Mutating an antibody Fv against a DUF6538 domain

The starting design is an antibody Fv modelled against a DUF6538 domain-containing protein from Comamonadaceae. All structures and binding effects here are predictions, as none of these binders has been made or assayed.

Target: MNQATVTRFPGVHRRADSGIYQFGLRAPQDLLAHFPSGWAIRASLKTSDLKEANAKAKALHAEWSGMCNSS

Starting design: VH: EVQLVESGGALVQPGRSLRLSCAASGFSFSFYSMHWVRQAPGKGLEWVSGIDYKGRPLGYADSVKGRFTISRDNAKNSLYLQVNSLRAEDTALYYCVKVLRLITGGVPEGPLGEYWGQGTLVTVSS VL: DIVMTQFPLSLPVTPGEPASISCRSSQSLLNSVGFTLLDWYLQKPGQSPQLLIYLVDDRYSGVPDRFSGSGSGTDFTLKISRVEAEDVGVYYCMQDLTGATFGQGTRLEIK

Co-folded model of the target and the binder:
């Protein structure tokens, strides 16, 4: 399937076995002690539609950024 | 290792108050929402209240509104539930629950997973 | 508050046979971002509850693949493809959209 007109939001990846998108966000270096897995976010986006996946990933990223700034 | 240790449960008369505490360790407490869930003897699970990482209550069950207050102290890695005007129907085992829930509810493994304490027993009897 | 209704409340099952538990919410569990905030828990006899399934259909770490979740909107189902003796206990659905609330529980027993 051709997706050339829509680019993936950074951290959005498609699972080969299902076509469902996932989002990964690496924990910042200064917060690694709080996230021993290395991941601040690692979640299924529950969709095979790239536009929907990007919108969800952007919302997750925004919530993470807000959480970091409020602390 | 993640640990959640509840305390403060006791046998008390109706109308009295207790302060339940949950001491957390093994994870970065200030990054997680926390919940209190109770279970009356022989009954099902009842969510009591939750609190987000900023210390804002997520709400209260109708059965406890106006009587219970959830709070947290991130500097002490502690979750609290002030339980006032206790009634016989508040008799239950009160669980402290750690969840990692950004808006997706993603639940990673290990120290980022979901954990329940063993509970602290509140018995309200005349 | 969102009401969570489970059925059946009691589920006797012959080992090796499938089991299905339904959960209905009084309103949609879809949040503003597009995620459905529905989880399933198992409380085995004498134990604290343990998370089985989150976000409708994601298995928590260590949960066998005989457990699966499905549904959307207000109607959700937990399925066990082949019940084993270790699966006995009480199953709860829980919504996390507006404060958490649990269903009444479904007691799964070996008959």

Numbering is sequential along each chain. Binder residues are marked VH or VL, and unmarked residues belong to the target. VH covers the target's L31 to P36 stretch and the helix carrying L60, E63 and M67. VL meets that helix at K56 and A59, and VL D57 and VL D58 form salt bridges with K46 in a nearby loop. Each variant is compared with the template, the best design so far.

1. What follows from VH F to Y at position 31, VH Y to D at position 53 and VL V to Y at position 33? VH F31 touches L31, H34, F35 and M67, VH Y53 touches M67, and VL V33 meets K56 and A59. Result: Predicted binding is greatly reduced, with no reliable pose. Added polarity beside M67 or crowding near A59 could be responsible.

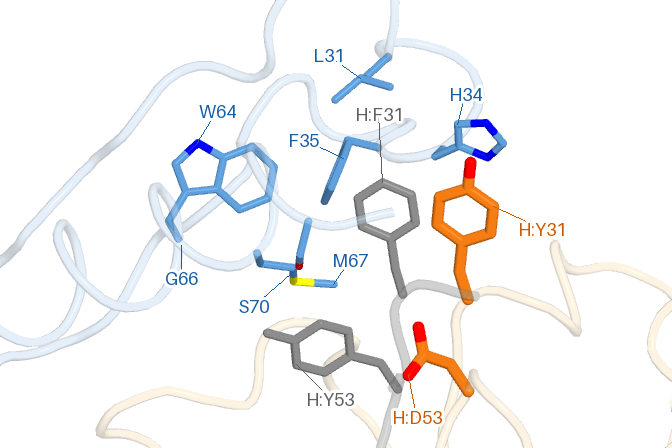
VH F to Y at position 31 and Y to D at position 53 near H34, F35 and M67, with old side chains gray, new ones orange and target residues blue. Each close-up shows one of several predicted models, with close polar atoms joined by dashes; the text follows the consensus of the predictions, so the two can differ.

2. VL D58, in CDR-L2, pairs with K46. How does D to N at position 58 fare? Result: It underperforms badly in silico, and the complex cannot be modelled with confidence. Asparagine keeps the size but loses the charge, suggesting that K46 needs an acidic partner here.

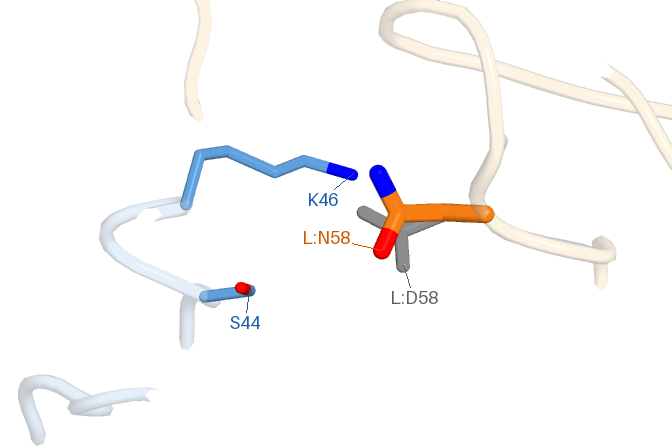
VL D to N at position 58, superimposed beside S44 and K46.

3. What about VH L to Q at position 112, VL L to P at position 55 and VL D to G at position 58? VH L112 rests against F35, VL L55 makes a backbone hydrogen bond to K46, and VL D58 pairs with K46. Result: The set is computed to be highly unfavorable and yields no trustworthy pose. Losing the aspartate may suffice, though proline could also distort CDR-L2.

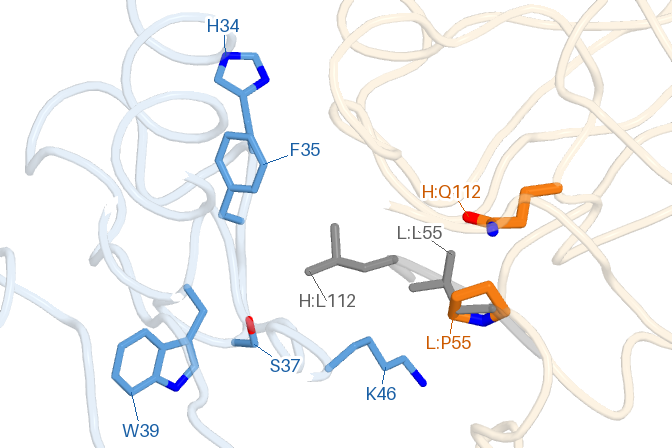
VH L to Q at position 112 and VL L to P at position 55, superimposed near F35 and K46.

4. VH F31 lies against L31, H34, F35 and M67, VH P111 against P36, and VL D58 pairs with K46. What do VH F to N at position 31, VH P to E at position 111 and VL D to E at position 58 do? Result: They are predicted to diminish binding sharply, leaving the pose uncertain. Glutamate keeps the charge, so its extra length or the VH mutations, including the lost ring, may be at fault.

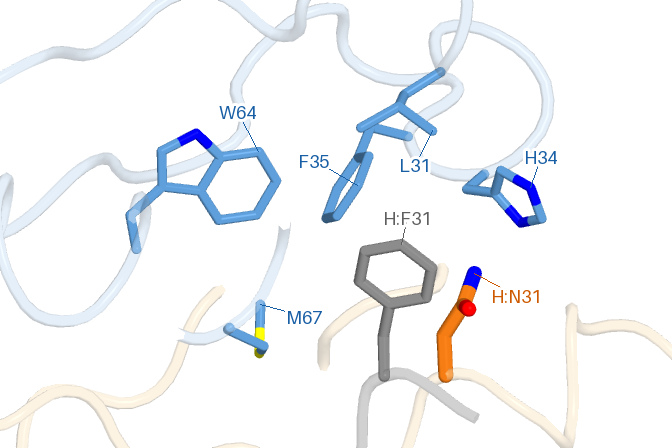
VH F to N at position 31, superimposed near L31, H34, F35 and M67.

5. How does the design respond to VH L to S at position 102, VL Y to V at position 54 and VL L to I at position 55? VH L102 touches M67, the framework residue VL Y54 has no lasting target contact, and VL L55 holds K46. Result: Predicted binding is much reduced, and no dependable pose emerges. Serine offers M67 little nonpolar surface, but the VL mutations may equally unsettle CDR-L2.

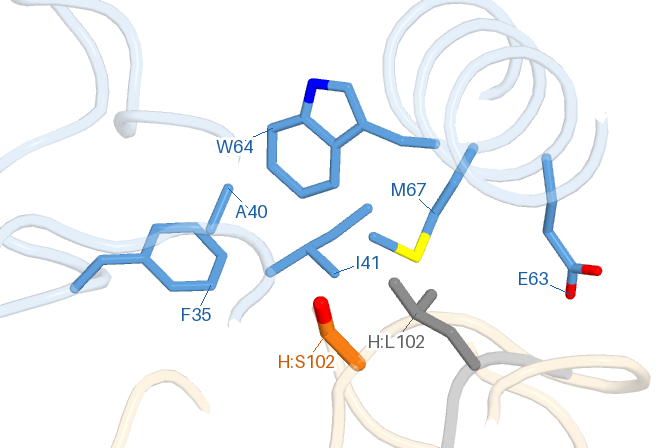
VH L to S at position 102, superimposed near I41, W64 and M67.

6. VH F31, in CDR-H1, spans L31, H34, F35 and M67. What does F to I at position 31 do alone? Result: The variant underperforms in silico. The isoleucine only grazes M67 and S71, and the pose moves, bringing VH L102 onto L60 and E63 but breaking the hydrogen bond from VH S28 to H34. A smaller, branched side chain apparently cannot fill the ring's place.

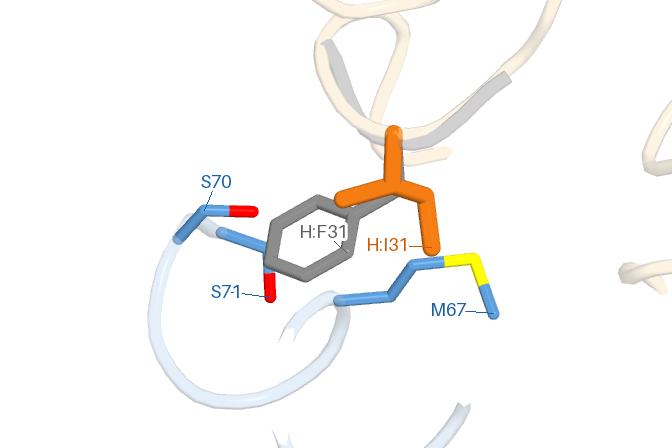
VH F to I at position 31 near M67, S70 and S71, with the earlier binder overlaid.

7. VH S28 touches H34 and hydrogen bonds to it. What is the effect of S to A at position 28? Result: The mutation is predicted to boost binding, and this variant becomes the template. Alanine still touches H34, while VH F31 no longer does. The hydrogen bond seems dispensable, although the contacts do not explain the gain.

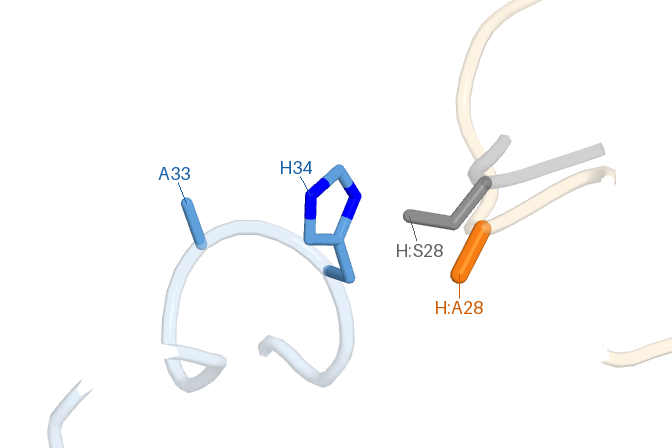
VH S to A at position 28 beside A33 and H34.

8. What comes of VH P to L at position 108, VH P to K at position 111 and VL A to P at position 100? Only VH P111 has a steady target contact, with P36. Result: Predicted binding is improved, and all three mutations carry forward. VH L108 reaches W64, and VH K111 makes a backbone-to-backbone hydrogen bond with H34. VH L102 gains I41 and E63, VH I103 gains a backbone hydrogen bond to E63, and VL P100 stays clear of the target. Removing the prolines may let CDR-H3 settle closer, though no mutation is isolated.

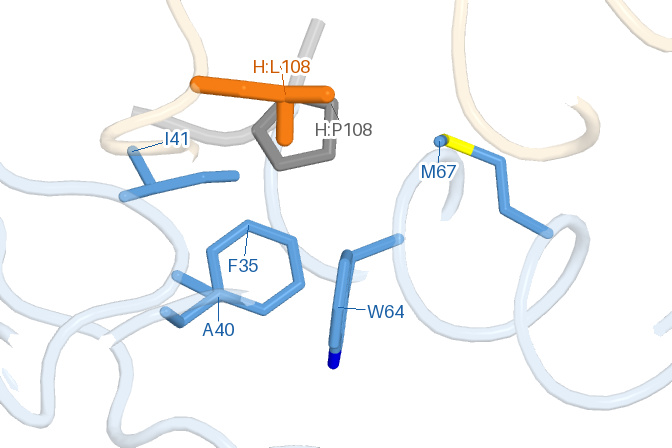
VH P to L at position 108 near I41, W64 and M67.

9. VH V107, in CDR-H3, only brushes the strand residues A40 and I41. How does V to M at position 107 compare? Result: It outperforms the template in silico and replaces it. Methionine just skims A40, I41 and R42, but VH L108 now also meets M67, so the benefit may come indirectly through the loop's shape.

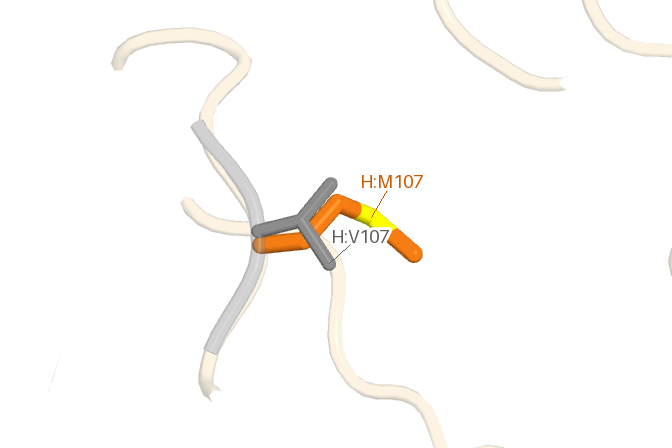
VH V to M at position 107, with no target residue near enough to show.

10. VH T104 lies against A59 and E63 and hydrogen bonds to E63 through backbone and side chain. What does T to S at position 104 do? Result: Predicted binding is essentially unchanged, and the template keeps threonine. Serine loses some packing against E63 but retains the hydrogen bonds, suggesting the methyl group matters little.

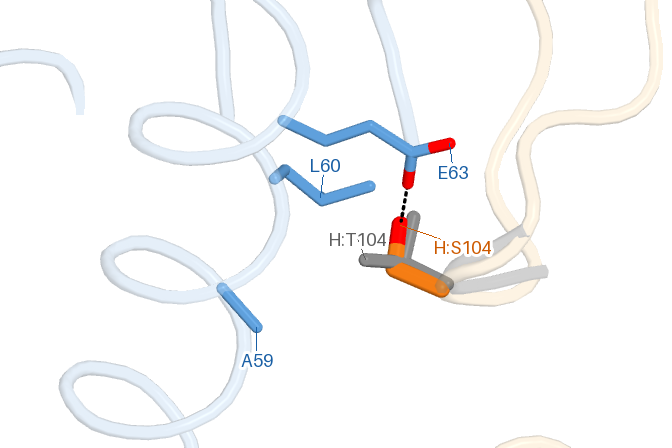
VH T to S at position 104 beside A59, L60 and E63.

11. What happens with VH K to L at position 54, I to F at position 103 and L to G at position 112? VH K54 grazes S70, VH I103 makes a backbone hydrogen bond to E63, and VH L112 now lacks a stable contact. Result: The combination is computed to be favorable and becomes the template. VH F103 keeps the bond and also leans against E63, while contacts at the other two positions stay as they were. The ring is a plausible contributor, but is never tried alone.

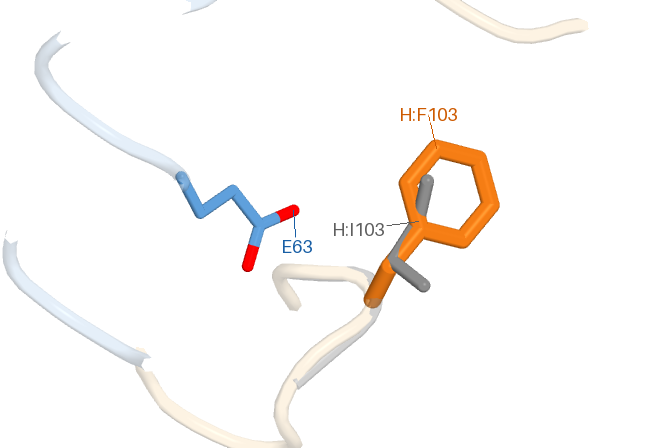
VH I to F at position 103 beside E63.

12. VH A28 rests against H34. What follows from A to G at position 28? Result: The mutation is computed to be about neutral, so alanine stays. Glycine scarcely reaches H34, but VH F31 regains that contact, perhaps compensating. VH E109 loses a salt bridge to R42 at no evident cost.

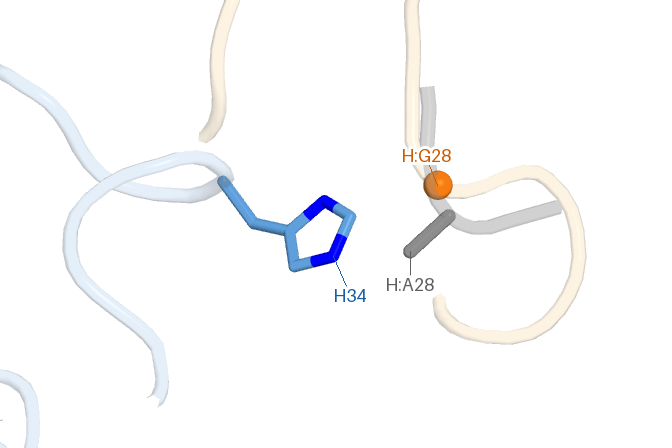
VH A to G at position 28 beside H34.

13. How do VH L to S at position 54, L to F at position 108 and E to V at position 109 fare? VH L54 brushes S70, and VH L108 touches W64 and M67. VH E109 runs along W39 to R42, bonding backbone to backbone with A40 and pairing with R42. Result: The variant underperforms severely in silico. VH S54 loses contact, VH F108 sits at A59 and VH V109 grazes L60. CDR-H3 appears to lose its grip on both the strand and W64.

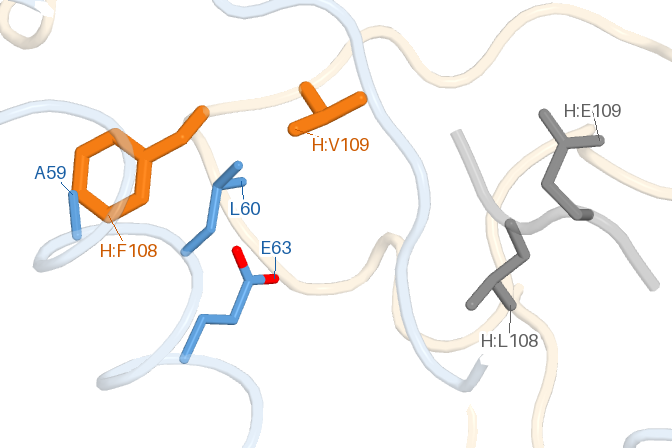
VH E to V at position 109 and L to F at position 108 near A59, L60 and E63, with the earlier binder overlaid.

14. VH Y53 touches M67, VH L108 touches W64 and M67, and VL F35 meets L45, K46 and K56. What about VH Y to L at position 53, VH L to V at position 108 and VL F to V at position 35? Result: Predicted binding is steeply reduced, with no credible pose. Each side chain shrinks, probably weakening the packing in both chains at once.

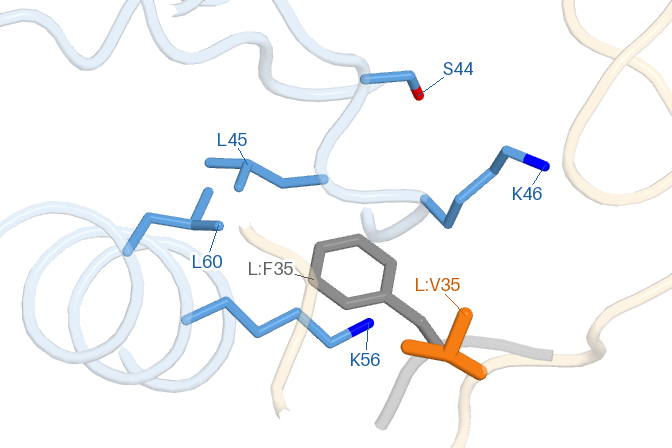
VL F to V at position 35 near L45, K46 and K56.

15. What do VH F to W at position 31, Y to R at position 53 and T to G at position 104 produce? VH F31 now touches L31, W64, M67 and S71, and VH Y53 touches M67. VH T104 meets A59 and L60 and bonds to E63. Result: The set is computed to be strongly unfavorable. VH W31 keeps similar neighbors, and VH R53 adds hydrogen bonds to S70 and the M67 backbone. However, VH G104 retains only its backbone bond, VH L102 leaves M67, and VH E109 loses its R42 salt bridge. These losses may outweigh the new bonds.

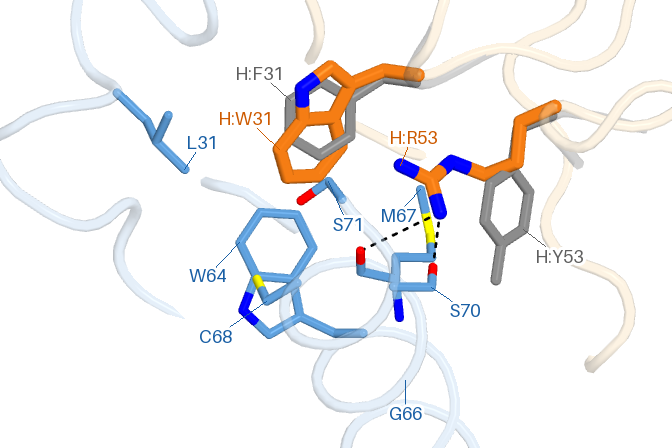
VH F to W at position 31 and Y to R at position 53 near W64, M67 and S70.

16. VH E109 lies along W39 to R42, bonded to A40 and R42. What does E to W at position 109 do alone? Result: It is predicted to diminish binding heavily. The pose changes and tryptophan lands on A43 and L60. Despite new contacts with F35 and M67, VH F31 leaves W64 and VH L102 leaves I41 and E63. Since variant 12 tolerates losing the salt bridge, the lost fit along the strand is the likelier cause.

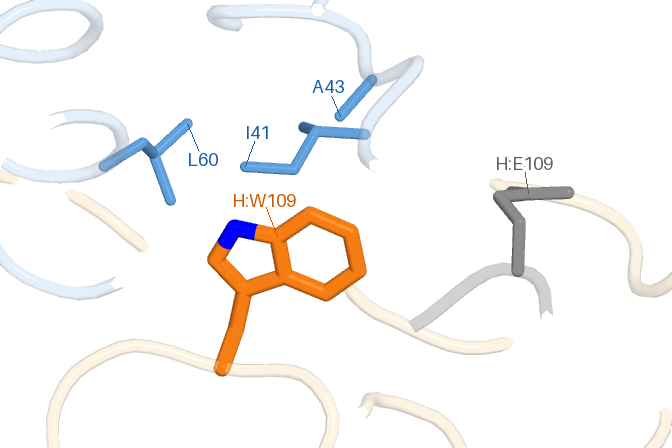
VH E to W at position 109 near I41, A43 and L60, with the earlier binder overlaid.

The best design is variant 11, which far outperforms the start in silico and has a confidently modelled interface. It carries VH A28, L54, F103, M107, L108, K111 and G112, plus VL P100.

Final design: VH: EVQLVESGGALVQPGRSLRLSCAASGFAFSFYSMHWVRQAPGKGLEWVSGIDYLGRPLGYADSVKGRFTISRDNAKNSLYLQVNSLRAEDTALYYCVKVLRLFTGGMLEGKGGEYWGQGTLVTVSS VL: DIVMTQFPLSLPVTPGEPASISCRSSQSLLNSVGFTLLDWYLQKPGQSPQLLIYLVDDRYSGVPDRFSGSGSGTDFTLKISRVEAEDVGVYYCMQDLTGPTFGQGTRLEIK

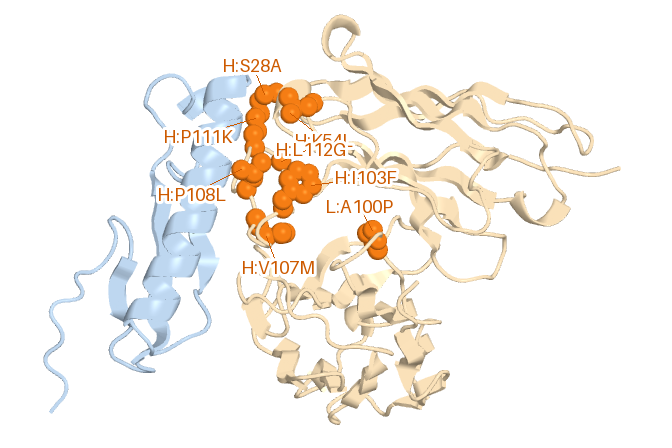
The final complex, with the target pale blue, the binder pale orange and the mutated side chains as orange spheres.

The predictions favor nonpolar cover for W64 and M67, led by phenylalanine at VH 31 and supported by VH Y53, L102 and L108. They favor glutamate at VH 109 along the A40 to R42 strand, and aspartate at VL 58 facing K46, alongside VL D57 and the ring of VL F35. E63 suits backbone hydrogen bonds from CDR-H3 and a small hydroxyl-bearing residue at VH 104, while H34 suits alanine or glycine at VH 28. Methionine is preferred to valine at VH 107, and VH F103, L108 and K111 are supported only as parts of combinations. The models argue against neutralizing VL D58, replacing the VH F31 ring with a smaller side chain, or putting a bulky hydrophobic residue at VH 109.